The target was the DUF2190 domain-containing protein from Corynebacterium.

Target sequence: MHYTNQAKDLFNPGTDLTAAASAPVAGKTFVTISGAPTRGLFQVATATPGTTALGVAKYDAATGDLVGIARGHRIITVTAGEALPAGTTVQVGTNGQAVALTDGTPVGITMDTAAAGTDCYIALR

Starting nanobody, numbered sequentially along the chain: EVQLVESGGGLVQTGDSLRLSCAASGSGSPFSVMAWFRQAPGKQRELVARVLSSGSTAYADFAKVRFTISRDTAKQTVYLQMSSLRPEDTAVYYCAVASGYYVYWGQGTQVTVSS

Predicted structure:
Amino acid sequence: MHYTNQAKDLFNPGTDLTAAASAPVAGKTFVTISGAPTRGLFQVATATPGTTALGVAKYDAATGDLVGIARGHRIITVTAGEALPAGTTVQVGTNGQAVALTDGTPVGITMDTAAAGTDCYIALR
Amino acid sequence: EVQLVESGGGLVQTGDSLRLSCAASGSGSPFSVMAWFRQAPGKQRELVARVLSSGSTAYADFAKVRFTISRDTAKQTVYLQMSSLRPEDTAVYYCAVASGYYVYWGQGTQVTVSS
């Protein structure tokens, strides 16, 4: 199969960022920058409720461990902090979980309905 | 552009009821979250209640017993029924709606509850 007018990537850095956890981080939760880089590694911790986020931790990480971070314009599982209907705008909630937007910063939209405490596919901002 | 038209505020006496309305229109429809906030003089704006597209509601502690939020999805209108009003409920009440990654705010409607 041939494609016409194909665009070329000049640079494709991949979809994930690797950082060091500055405190324990749960997978499927929102994380943010927690301080200046240490030994060449960006530092992340669980995002504060209502604030913006760097992205979503892809798995659990203990303090000092490396963690993969899913970033913008992707769909990934995030723990729902409450029952969320599909199509709901979300913000960061307690423990970096997704909750319905109120007065915080919008960070994504739910792609399916999820019960509280379960995995929710979220289209990240 | 999203347009929010709030109505129903006014001066009432302690014990009275009021119903606030906010009609939302524009390119952000349908709205995933609709909410009411309030701000008393010298205080920070605080959530009163919000309602999701499912009809699921959440209320601030002060509102749980006396206030009811509802929405009419066909009209894209959110309501706040306030009962047993007290002087401490005096504030500007703001409608807020979310669409996509954006939050839109109304201009606010004054509610004043006299002793």
């Amino acid at each position: 199969m041939h494609y016409t007018n194909q665009a070329k990537d000049l640079f494709n850095p991949g979809t994930d960022l690797t950082a060091a956890a500055s405190a324990p981080v749960a997978g499927k939760t929102f994380v943010t920058i927690s301080g200046a880089p240490t030994r060449g590694l960006f530092q992340v911790a669980t995002a504060t409720p209502g604030t913006t986020a760097l992205g979503v931790a892809k798995y659990d990480a203990a303090t000092g461990d490396l963690v993969g971070i899913a970033r913008g314009h992707r769909i990934i599982t995030v723990t729902a902090g409450e029952a969320l209907p599909a199509g709901t705008t979300v913000q960061v909630g307690t423990n970096g979980q997704a909750v319905a937007l109120t007065d915080g910063t919008p960070v994504g939209i739910t792609m399916d309905t999820a019960a509280a405490g379960t995995d929710c596919y979220i289209a990240l901002r | 552009e999203v347009q929010l038209v709030e109505s129903g505020g006014g001066l009432v006496q302690t014990g009275d009821s009021l119903r606030l309305s906010c009609a939302a229109s524009g390119s952000g429809s349908p709205f995933s979250v609709m909410a009411w906030f309030r701000q008393a003089p010298g205080k920070q704006r605080e959530l009163v209640a919000r309602v999701l597209s499912s009809g699921s509601t959440a209320y601030a502690d002060f509102a749980k017993v006396r206030f009811t939020i509802s929405r009419d999805t066909a009209k894209q209108t959110v309501y706040l029924q306030m009962s047993s009003l007290r002087p401490e409920d005096t504030a500007v009440y703001y409608c807020a709606v979310a669409s996509g990654y954006y939050v839109y705010w109304g201009q606010g409607t004054q509610v004043t509850v006299s002793s």

All structures and binding outcomes here came from computational predictions, and none was measured.

The first variant carried S32→L in CDR1 of the nanobody, and predicted binding fell sharply from the starting baseline. The serine had rested against target T88 and hydrogen-bonded to target T89, including its backbone. Leucine is larger and has no hydroxyl, so it may have fitted poorly against this polar strand. The variant could not be placed reliably on the target.

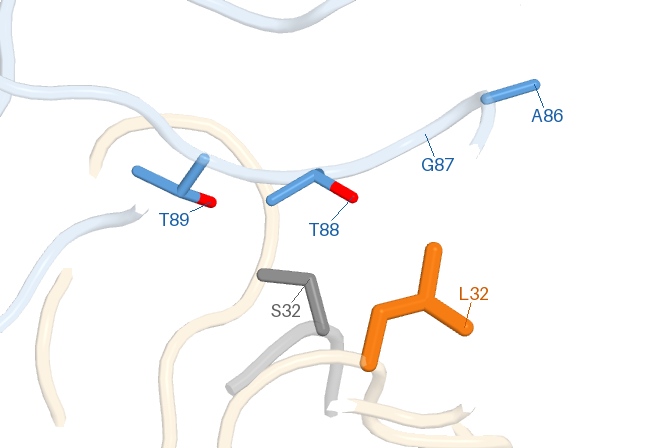
S32→L near target G87, T88 and T89, with the old side chain in gray, the new one in orange and target residues in blue. In every panel, a dashed line is a polar contact in that particular model; the discussion ignores those that don't recur across predictions.

G100→P, in CDR3, was predicted to destabilize the complex severely. The glycine had formed a hydrogen bond to target T89 through its own backbone. Proline restricts backbone angles and lacks an amide hydrogen, either of which could have upset that arrangement. No dependable pose emerged.

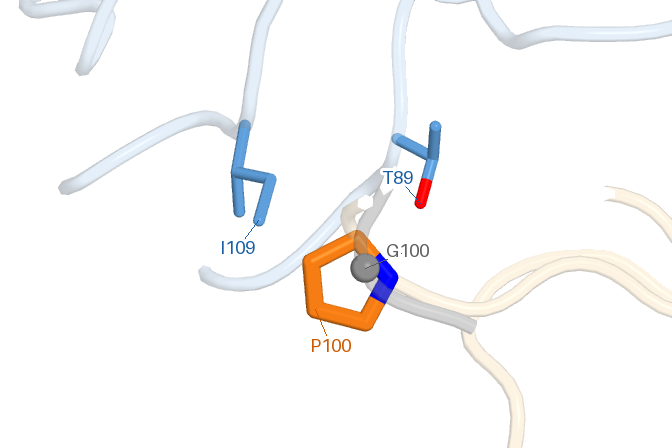
G100→P overlaid on the baseline pose, beside target T89 and I109.

With G100→V, computed binding also went far down. Valine keeps the amide hydrogen, yet the binding geometry was again uncertain. Its branched side chain may have crowded the target or disfavored a loop shape that glycine adopted easily.

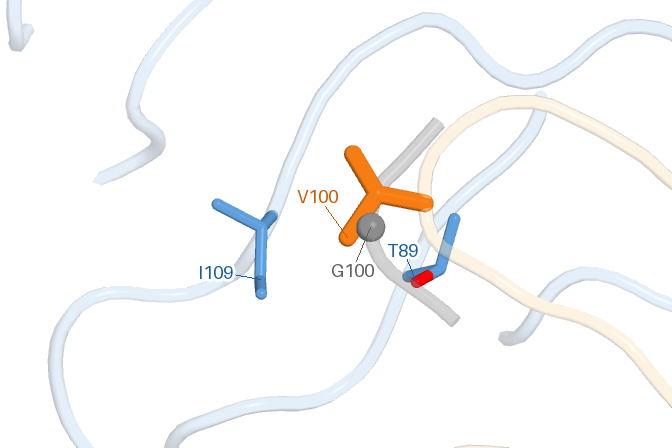
G100→V with target T89 and I109.

The CDR2 pair S53→Y/S54→Y greatly decreased predicted affinity. Nanobody S54 had lain against target P85, which S53 only grazed. Aromatic rings often stack well on proline, but this variant had no credible pose, perhaps because the loop tip lacked room for them. The separate effects of the edits could not be told apart.

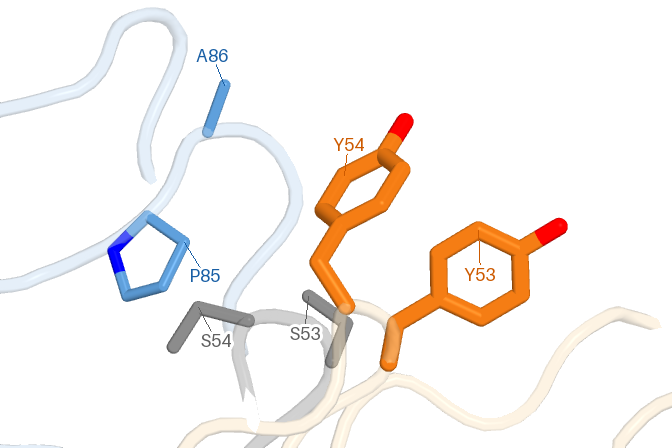
S53→Y/S54→Y near target P85 and A86.

L52→I/Y102→W left predicted binding about the same. In CDR2, isoleucine met target P85 and A100 just as leucine had, consistent with a nonpolar patch that accepted either shape. In CDR3, Y102 had brushed target P106 and R125, while tryptophan brushed only R125. Nanobody F37, S54 and V103 lost contact with target T102, P85 and L101, respectively, at no evident net cost. The starting design remained the baseline.

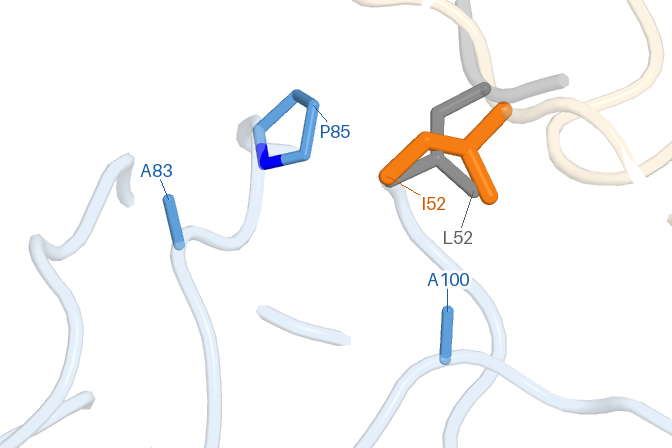
L52→I among target A83, P85 and A100.

For V33→I/S99→L, predicted affinity increased. In CDR1, valine had only just reached target T88, T89, A100 and L101, whereas isoleucine, longer by a carbon, settled against them all. In CDR3, leucine touched target T89 as lightly as serine had. Nanobody Y101 also gained a hydrogen bond to the backbone of target L124, while F37 and R50 lost their packing against target T102. Better filling of a largely nonpolar hollow by I33 was a plausible explanation, although neither edit was tried alone. Both were carried into the new baseline.

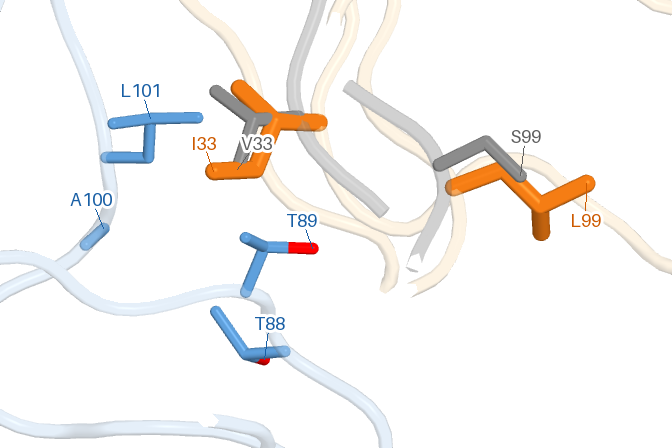
V33→I/S99→L with target T88, T89, A100 and L101.

On that baseline, G100→D strongly reduced predicted binding. Where glycine had made its backbone hydrogen bond to target T89, aspartate introduced both a side chain and a negative charge, and no trustworthy pose was found. Burying a charge near target I109 could have been costly, but the earlier uncharged replacements suggested that losing glycine was itself a problem.

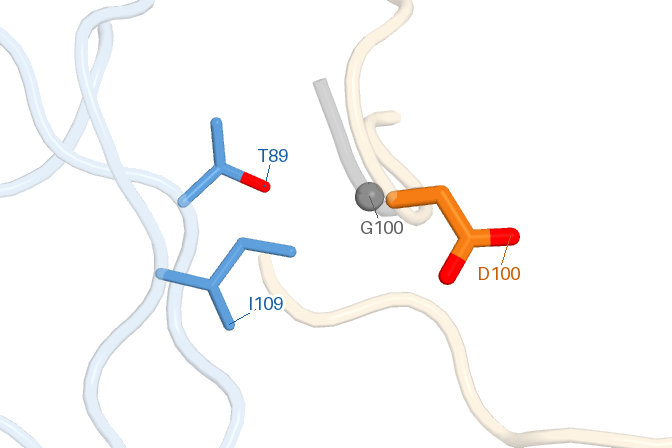
G100→D overlaid on the baseline pose, next to target T89 and I109.

G100→V was tried again, now alongside I33 and L99, and computed binding went down, though less steeply than before. This time the complex held a pose, and valine kept the backbone hydrogen bond to target T89. Neighboring nanobody Y101, however, lost its bond to the backbone of target L124. The loop may have accommodated valine only by shifting slightly.

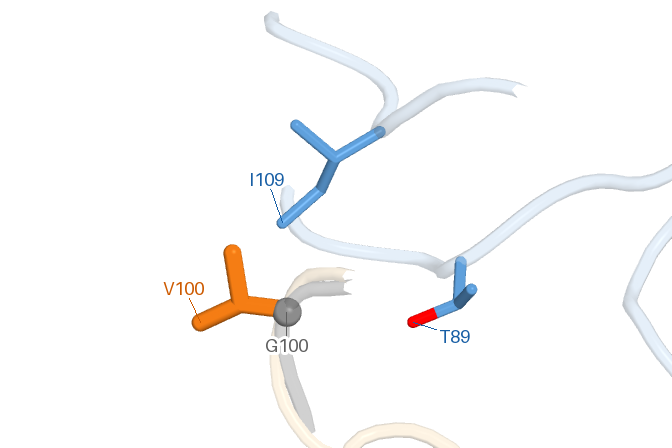
G100→V in the I33/L99 background, with target T89 and I109.

Predicted binding was essentially unchanged by Y101→W. This CDR3 tyrosine had lain across target G108, I109, L124 and R125 and hydrogen-bonded to the backbone of target A123 and L124. Tryptophan gave up those bonds but kept the packing and extended it to target P106 and V107. Nanobody S32 also lost its contact with target T88 and its bond to the T89 backbone. The broader ring may have made up for these losses, but with no net gain, the baseline kept tyrosine.

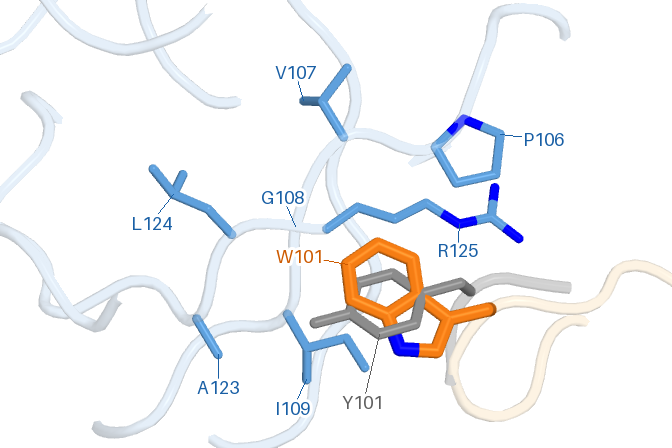
Y101→W against target P106, V107, G108, I109, A123, L124 and R125.

S54→D/Y102→S was predicted to destabilize the complex greatly. Nanobody S54 had contacted target P85, whereas Y102 had been only a marginal neighbor of target R125. The variant had no reliable pose to inspect. Placing a carboxylate against a nonpolar proline ring was one possible cause, but removing the aromatic side chain from CDR3 could also have contributed.

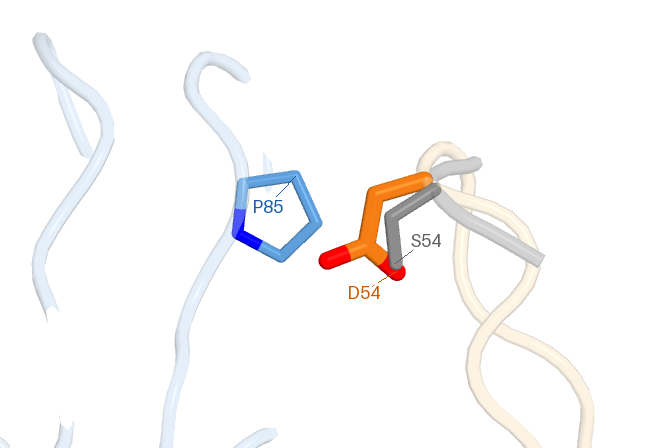
S54→D overlaid on the baseline pose, near target P85.

Combining G100→V/Y101→S produced a large drop in predicted affinity and left the nanobody's placement unresolved. Valine alone had been less damaging on this same baseline, which pointed to an added cost from the serine. Serine keeps a hydroxyl but cannot cover the target surface from G108 and I109 to R125 as tyrosine had. Together with the tryptophan result, this suggested that the ring mattered more than the hydroxyl.

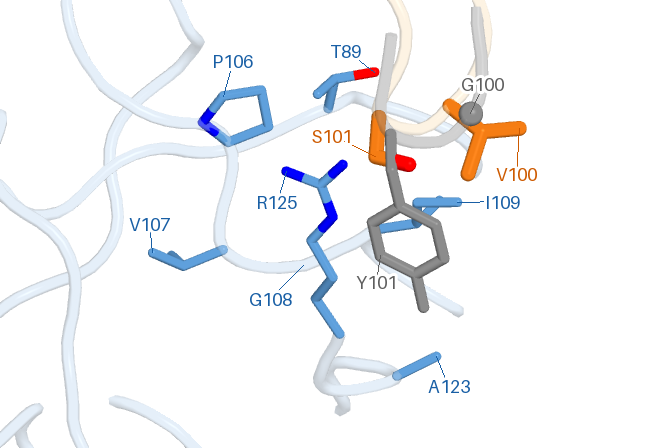
G100→V/Y101→S overlaid on the baseline pose, with target T89, P106, V107, G108, I109, A123 and R125.

After G100→S, computed binding went down sharply. Even this small replacement for the glycine bonded to target T89 gave no convincing pose. Since the larger valine had fared less badly on the same baseline, size alone could not explain the pattern. A need for glycine's backbone freedom was a reasonable inference, though the contacts did not explain why serine cost more than valine.

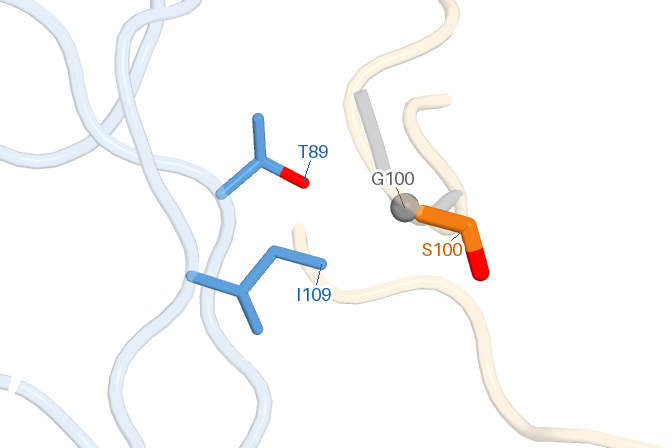
G100→S overlaid on the baseline pose, close to target T89 and I109.

S54→Y, now on its own, reduced predicted binding by a wide margin. Exchanging the small side chain beside target P85 for a bulky ring was enough to leave the pose in doubt, with S53 untouched. Every variant that replaced nanobody S54 had fared poorly, suggesting that this part of CDR2 suited a small, uncharged residue.

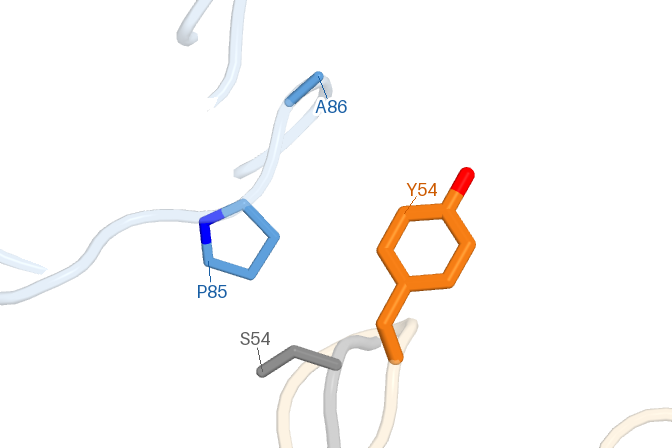
S54→Y beside target P85 and A86.

A98→N, in CDR3, was predicted to stabilize the complex. Alanine had made only glancing contact with target T89 and L101. Asparagine, with a longer side chain ending in a polar amide, formed a hydrogen bond to T89, a threonine well suited to such a partner. Nanobody Y101 gained contact with T89 too, and F37 and R50 regained their packing against target T102.

Meanwhile, nanobody S32 lost its contact with target T88 and its hydrogen bonds to T89. N98 appeared to have taken over as the polar partner of that threonine. Those serine bonds were therefore dispensable here, hinting that the earlier S32→L result had owed something to leucine's bulk or nonpolar character. N98 joined I33 and L99 in the baseline.

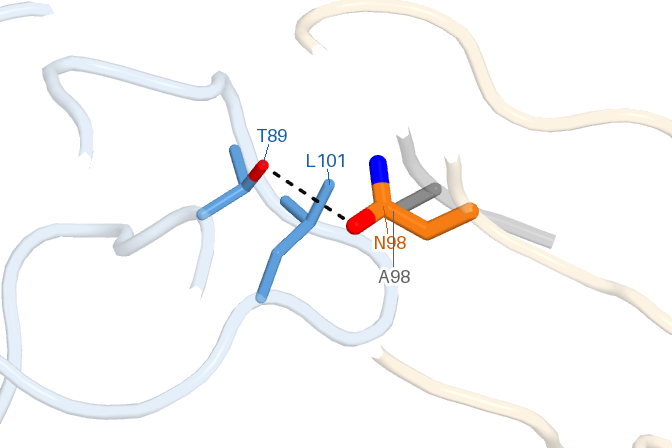
A98→N with target T89 and L101.

L99→G/Y102→D made no appreciable difference to predicted affinity. Neither CDR3 position held a persistent contact with the target before or after the edits, which probably explained why such drastic changes were tolerated. The result also fitted, without proving, the idea that I33 and D54 had mattered more than their companion edits at positions 99 and 102. The baseline was retained.

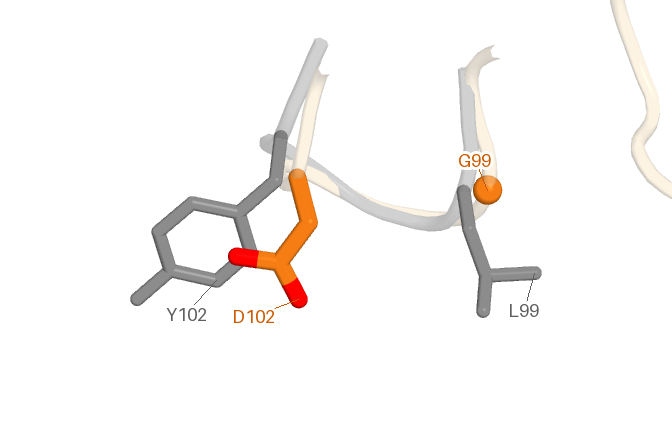
L99→G/Y102→D, with no target residue close enough to be drawn.

With A58→K in CDR2, computed binding stayed level. Neither alanine nor lysine engaged the target consistently, so the added positive charge apparently found no partner. The edit was not carried forward.

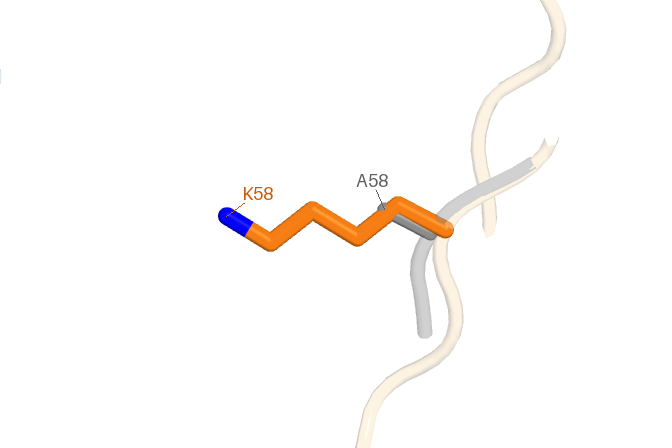
A58→K, with no target residue near enough to show.

I33→V/G100→L decreased predicted affinity. Isoleucine had sat firmly against target T88, A100 and L101, and the shorter valine only skimmed them. Leucine preserved the backbone hydrogen bond from nanobody position 100 to target T89. Both the looser fit at position 33 and the loss of glycine could have contributed, and this variant did not separate them. The baseline kept I33 and G100.

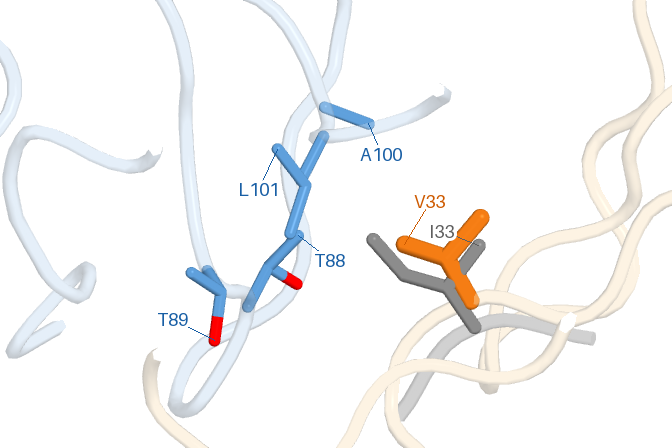
I33→V with target T88, T89, A100 and L101.

The best design overall carried V33→I/A98→N/S99→L. Its predicted binding was greatly improved over the start, and its interface was modelled with moderate confidence.

Final sequence: EVQLVESGGGLVQTGDSLRLSCAASGSGSPFSIMAWFRQAPGKQRELVARVLSSGSTAYADFAKVRFTISRDTAKQTVYLQMSSLRPEDTAVYYCAVNLGYYVYWGQGTQVTVSS

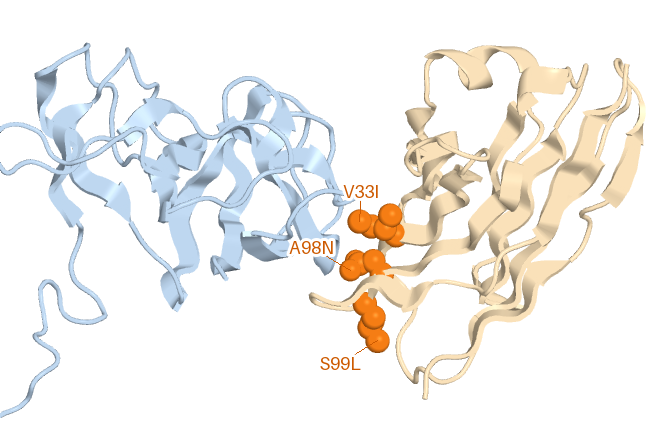
The whole final complex, with the target in pale blue, the nanobody in pale orange and the side chains that differ from the start as orange spheres.

Taken together, the predictions favored a binder that closely fitted the target strand around T88 and T89. In the nanobody, that meant isoleucine at 33 to fill the space by target T88, A100 and L101, asparagine at 98 to hydrogen-bond to target T89, and glycine at 100 to reach the same threonine through its backbone. Position 101 called for a large aromatic side chain over target P106, G108, I109 and R125, with tyrosine and tryptophan about equal. Around target P85, the predictions favored a small serine at nanobody position 54 and accepted leucine or isoleucine at 52.

Nanobody F37 and L47 lay against target T102, with F37 also reaching D103, and R50 formed a salt bridge with target E82. These positions were never edited, so their side-chain preferences remained untested. Nanobody positions 58, 99 and 102 appeared permissive but offered little to gain. The predictions argued against replacing the nanobody's G100, putting leucine at 32, putting tyrosine or probably aspartate at 54, and stripping the aromatic ring from 101.